# Minibinder variants against a C4-dicarboxylate ABC transporter

Target, a C4-dicarboxylate ABC transporter or possibly one domain of it: MLGWILEQTGLAQVAVTTFSTSDAFLCGVLNLRNRGLIQHSTLVADVKASAKTLKLSRLMTEAFDKVKLTLNHSKIMLVANDEWLVTVITSQNQTYGDRAECTFLTTDRDVYLNVHNMLNDLLDDTTTISLPRGEQATPAERA

Starting binder, 64 residues: MLSIVEKFINVSDDLQERLIGIALKSPSEVSVTVRAGKNFVEPEFETKDPELLEEFKKELERMR

Here is the predicted structure of the unmutated complex.
Amino acid sequence: MLGWILEQTGLAQVAVTTFSTSDAFLCGVLNLRNRGLIQHSTLVADVKASAKTLKLSRLMTEAFDKVKLTLNHSKIMLVANDEWLVTVITSQNQTYGDRAECTFLTTDRDVYLNVHNMLNDLLDDTTTISLPRGEQATPAERA
Amino acid sequence: MLSIVEKFINVSDDLQERLIGIALKSPSEVSVTVRAGKNFVEPEFETKDPELLEEFKKELERMR
């Protein structure tokens, strides 16, 4: 999903919220970064997803510029550059045998801005945990 | 606003990705909703751009 969006938009800022994550997803994001498609990226994962090993924490911080852990049940992707404002909202399939899913993608500016503001409120919540990278990268503030 | 919705049975797993790729070919505002279950996919595409709508229709015909 994210790879297809970035192949169409080109270099962009990315925010991803997820309930859980995997080595396969994180390696996929690293690949997209190595291809020069990601300018700045933020991952928001559920605090229980961070209960895994230090190896997974390092892979998260290698794949994303910012990694935040909080109580999160959403699965959202935000992709933005000078030309594009893309919002993806998708369901999570918890059962193998009955996988009713709904995926919504829009380039509507108001939807993007509303979701972006909600994400910023979540990131500013005092219960949100930032994973350390040793040194902070550049600030992610962009016009 | 132009829209099209259609339900398909026994389609390939890559349909959703192909439909989203078409939606992102123009910076015109567009929305795509894909409902999927065990043996069906039901895409809904909304846009003001008639060229995007025609490309979406062509892709749907290729699935037949």

The site has two parts. The binder's second strand pairs with the target segment from E101 to T107 through the backbones of V30, V32, V34 and A36. Alongside it, the binder's first helix covers a largely hydrophobic patch formed by target M1, W4, I5, Q8, W84 and L105.

All structures and binding effects here come from computation and would have to be checked by experiment. Each mutant is built on the baseline, the best design so far, and all replacements are in the binder.

## 1. V30L

Strand residue V30 hydrogen-bonds through its backbone to target T106 and T107. With leucine, predicted affinity falls, and no reliable binding pose emerges. A β-branched residue may hold this end of the strand in shape better.

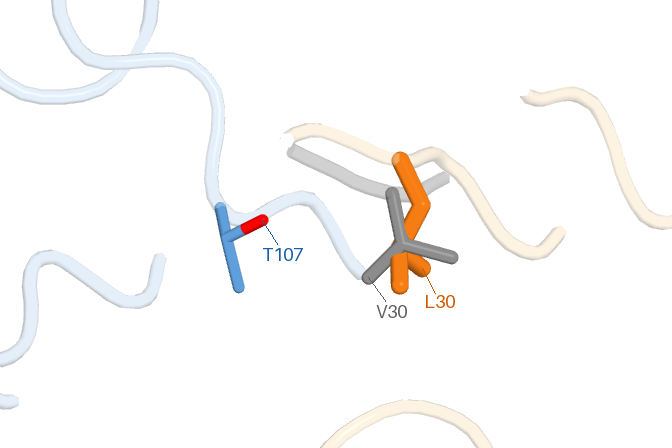
V30L beside target T107, with the old side chain gray, the new one orange and target residues blue. Here and below, any dashes link polar atoms that lie close in one sampled model; the text goes by what most predictions agree on, which may be fewer bonds.

## 2. R35Q

R35, further along the strand, only grazes target E101 and C102. Predicted binding is essentially unchanged, so arginine stays. Glutamine rests against target C102, but that contact apparently adds little.

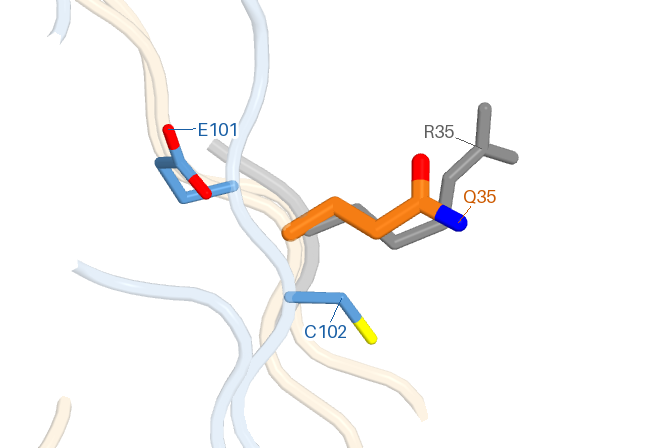
R35Q with target E101 and C102.

## 3. R18Q+E29W+T33I

Helix residue R18 has no steady contact, loop residue E29 lies against the like-charged target D108, and strand residue T33 brushes target C102, T103 and F104. The mutant is a poorer predicted binder and cannot be placed with confidence. Any relief of charge repulsion seems outweighed, though no single replacement can be blamed.

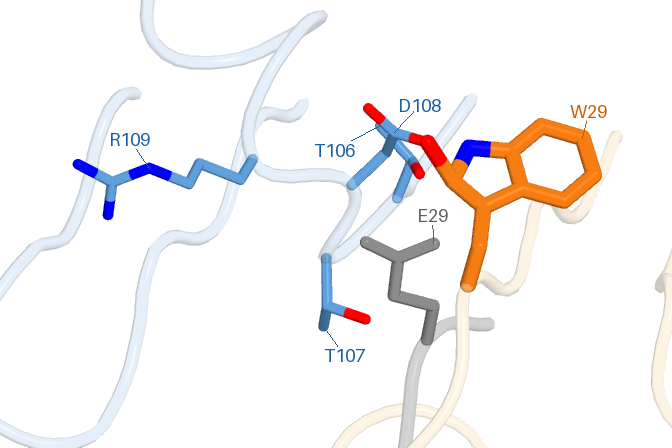
E29W near target T106, T107, D108 and R109.

## 4. Q16E

From the helix, Q16 packs against target T103 and hydrogen-bonds to it. Predicted affinity rises, and Q16E enters the baseline. Glutamate keeps the hydrogen bond without the packing, while binder V32 now meets target L105. A carboxylate may be the stronger partner for the threonine.

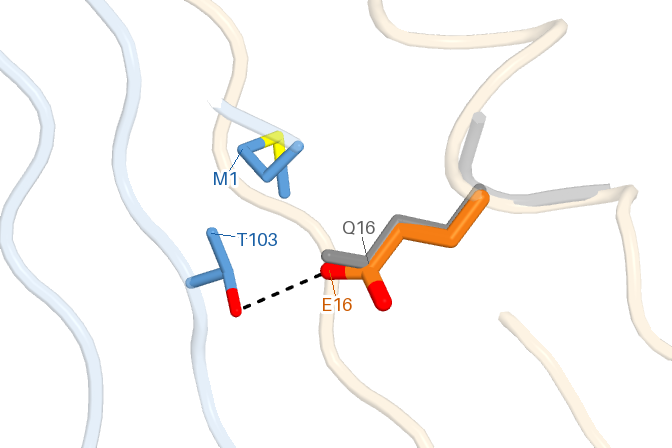
Q16E with target M1 and T103.

## 5. K38D

Loop residue K38 skims target G97. The mutant scores level with the baseline and is set aside. Aspartate just reaches target D98, and binder E16 loses its hydrogen bond to target T103, which suggests that this bond is dispensable.

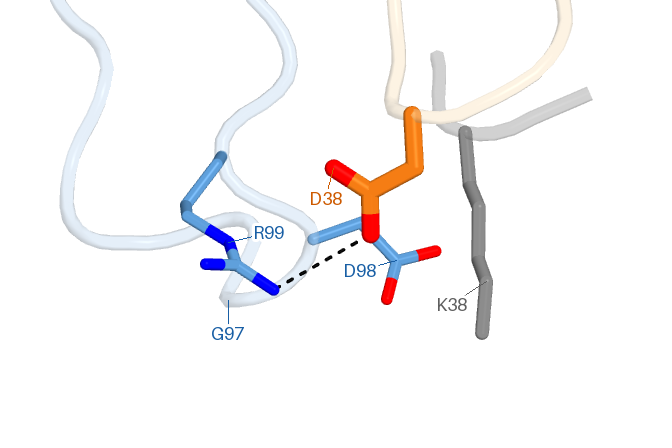
K38D beside target G97, D98 and R99.

## 6. L24S+E29Q+V30A

Helix residue L24 nestles among target W4, I5, Q8 and W84. E29 touches target D108 and bonds to the backbone of target R109, while V30 pairs with target T107. The modelled interface deteriorates, leaving no dependable pose. Lost hydrophobic bulk is a plausible cause, but the three effects cannot be separated here.

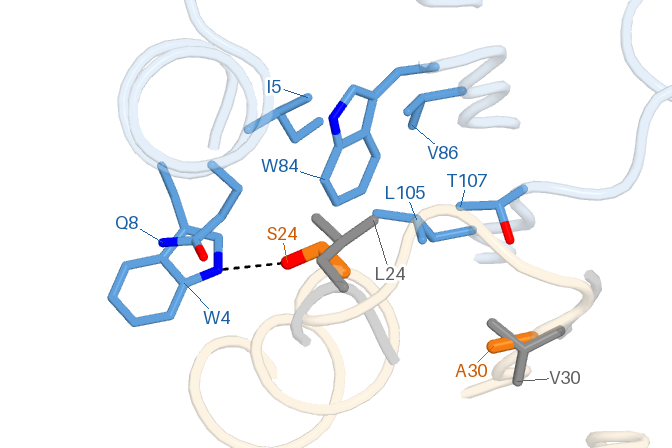
L24S and V30A among target W4, I5, Q8, W84 and T107.

## 7. L24Y

This replacement changes only L24, in its niche between the target helix and W84. The mutant scores far below the baseline, with no convincing placement. Tyrosine's rigid ring and hydroxyl probably fit poorly in a space that suits leucine.

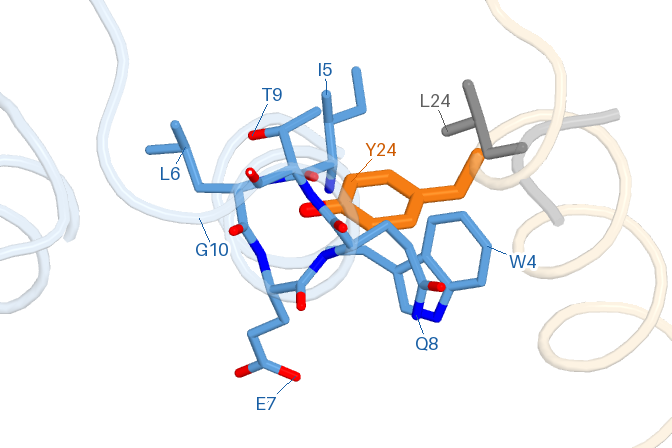
L24Y laid onto the baseline pose, near target W4, I5, Q8 and T9.

## 8. I20V+G21I+S26R

In the helix, I20 contacts target M1 and L105, and G21 grazes target W4. Loop residue S26 lightly touches target W84. The modelled interface improves greatly, and all three replacements are carried forward.

V20 sits against target M1, W4 and I5, I21 reaches target Q8, and R26 remains marginal. Binder E16 trades its bond to target T103 for packing on W4, while binder E29 and V32 stop packing on target D108 and L105. A smaller residue at 20 may seat the helix better, and replacing glycine may steady it while adding surface. The credit belongs to the set.

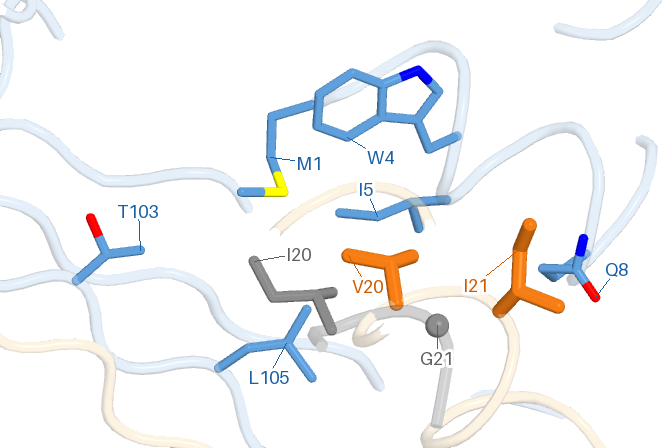
I20V and G21I facing target M1, W4, I5, Q8 and L105.

## 9. V20L

V20 lies against target M1, W4 and I5. Predicted affinity falls sharply with leucine. The new side chain contacts target W4, T103 and L105. Binder E16 leaves target W4 to bond with T103 again, and binder I21 picks up W4. The longer residue seems to push the helix into a less favorable seating.

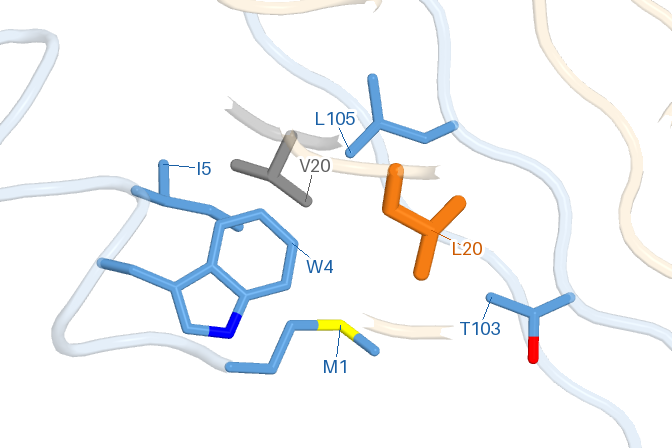
V20L among target M1, W4, I5, T103 and L105.

## 10. L24H

In this baseline, L24 touches target I5, Q8, W84 and V86. The histidine mutant is predicted to bind much worse, and its pose is uncertain. A polar ring is probably a poor match for these mostly nonpolar neighbors.

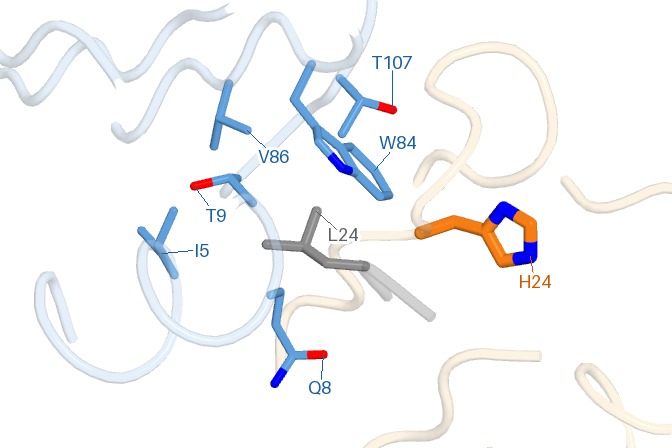
L24H with target I5, Q8, W84 and V86.

## 11. S31L

Strand residue S31 rests on target F104 and hydrogen-bonds to target T106. Leucine makes a much poorer predicted binder, with no trustworthy pose. It lacks the hydroxyl and may also crowd the paired strands.

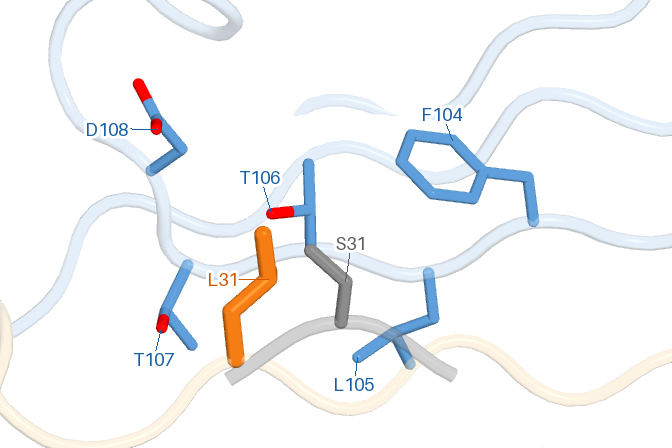
S31L laid onto the baseline pose, beside target F104, L105 and T106.

## 12. E16F+L24S+T33R

E16 leans on target M1 and W4, L24 fills its niche by target W84, and T33 skims the target strand. Predicted affinity drops steeply, and the binder has no reliable placement. Losing leucine is a likely contributor, although the other two replacements may matter too.

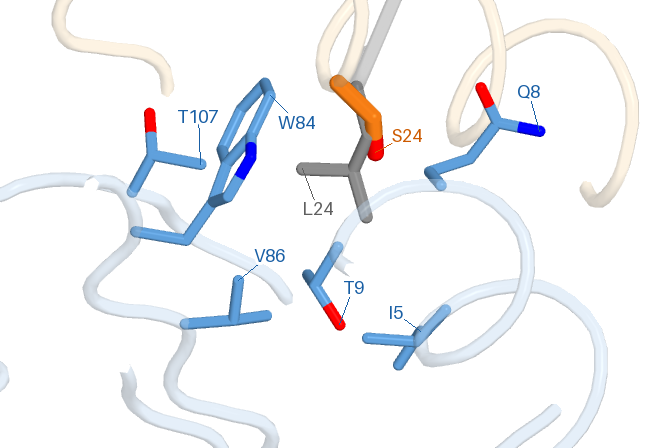
L24S near target I5, Q8, W84 and V86.

## 13. V20I+R26Q+V34S

V20 contacts target M1, W4 and I5, R26 brushes target W84, and V34 pairs with target T103. The mutant scores far below the baseline.

I20 keeps only target W4, Q26 has no steady contact, and S34 retains the backbone pairing. In the binder loop, P27 loses target W84 and S28 loses target T107, though E29 regains target D108 and R109. Poorer helix fit, a shifted loop and serine's weaker strand preference could each contribute.

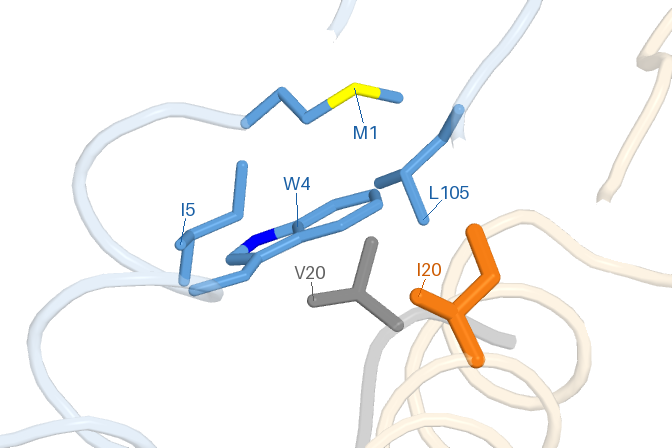
V20I with target M1, W4, I5 and L105.

## 14. V32L

V32 pairs backbone to backbone with target L105. The leucine mutant is predicted to bind better and becomes the baseline. The pairing persists, and binder V20 and L24 both gain contact with target L105, while V20 lets go of target I5. The benefit may be indirect, with leucine adjusting how the helix sits beside the strand.

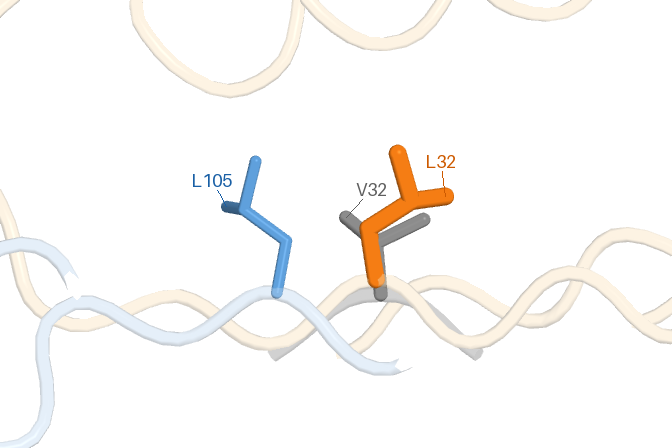
V32L next to target L105.

## 15. L24S

L24 now packs against target I5, Q8, W84 and L105. With serine as the only change, the modelled interface deteriorates severely and no clear pose remains. Serine is presumably too small and polar for the niche, which supports a role for it in the results of mutants 6 and 12.

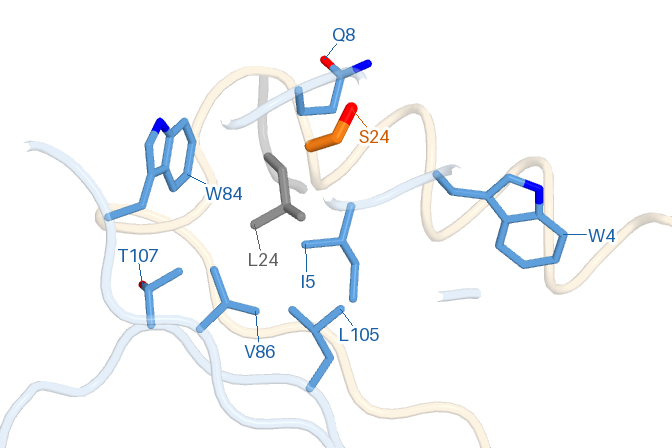
L24S laid onto the baseline pose, among target I5, Q8, W84 and L105.

## 16. E17Q

Helix residue E17 lies against target W4. Predicted affinity holds steady, and the baseline keeps glutamate. Glutamine makes the same contact, so shape seems to matter more than charge here.

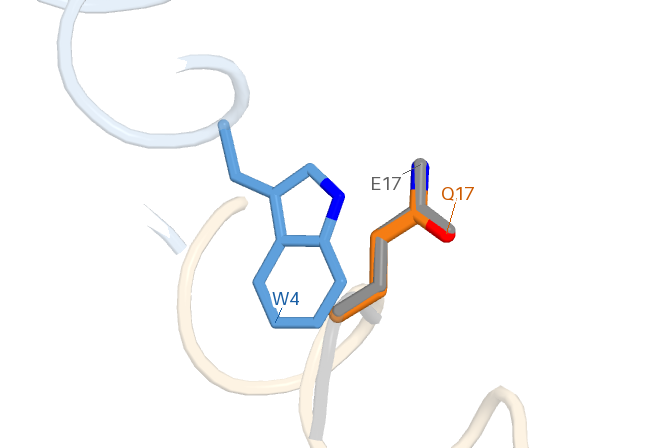
E17Q beside target W4.

## 17. S28H+S31I+K38R

The backbone of loop residue S28 bonds to target T107, S31 engages target F104 and T106, and K38 grazes target D98. This mutant is a far poorer predicted binder. H28 keeps the backbone bond and R38 forms a salt bridge with target D98. I31 still touches target F104 but loses the bond to T106. That loss is the likeliest cause given S31L, although it is not isolated here.

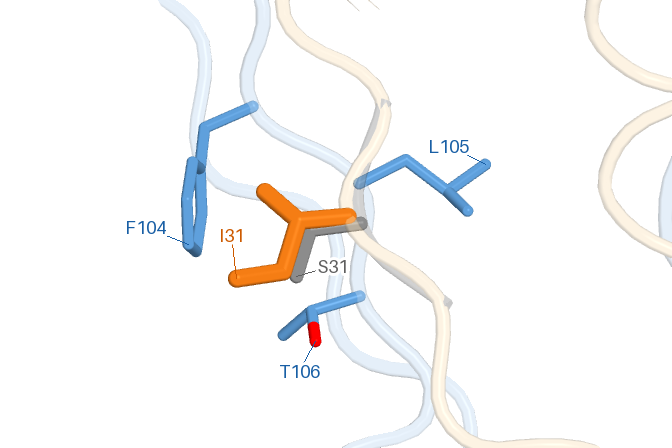
S31I with target F104, L105 and T106.

## The best design and what the target wants

Mutant 14, carrying Q16E+I20V+G21I+S26R+V32L, is the best overall. Its interface is modelled with confidence, and it is predicted to bind far better than the starting design.

Final sequence: MLSIVEKFINVSDDLEERLVIIALKRPSEVSLTVRAGKNFVEPEFETKDPELLEEFKKELERMR

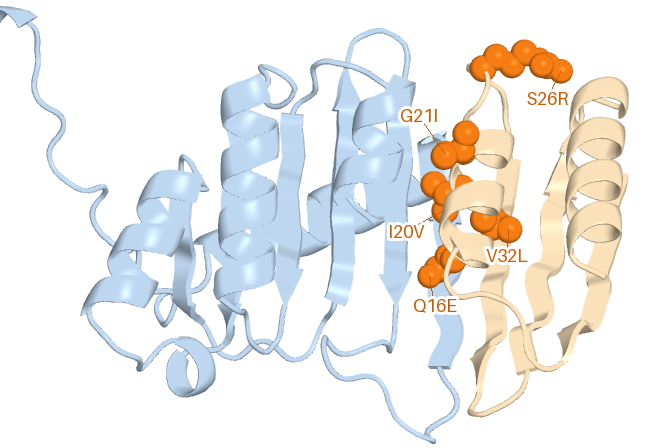
The final complex, with the target pale blue, the binder pale orange and side chains that differ from the start as orange spheres.

The predictions favor a binder strand whose positions 30, 32, 34 and 36 pair with target T107, L105, T103 and E101. They prefer valine to leucine at 30, but leucine to valine at 32. At 31 they favor a small hydroxyl residue that can bond to target T106, and disfavor bulky aliphatic ones.

On the binder helix, they favor leucine at 24 against target I5, Q8, W84 and L105, where serine, histidine and tyrosine all cost heavily. Compact valine suits position 20, in company with isoleucine at 21 against target Q8. Glutamate is preferred to glutamine at 16, while either serves at 17 against target W4. Changing the charge at binder 35 or 38 makes little predicted difference, and a peripheral salt bridge does not appear to make up for disturbing the central contacts.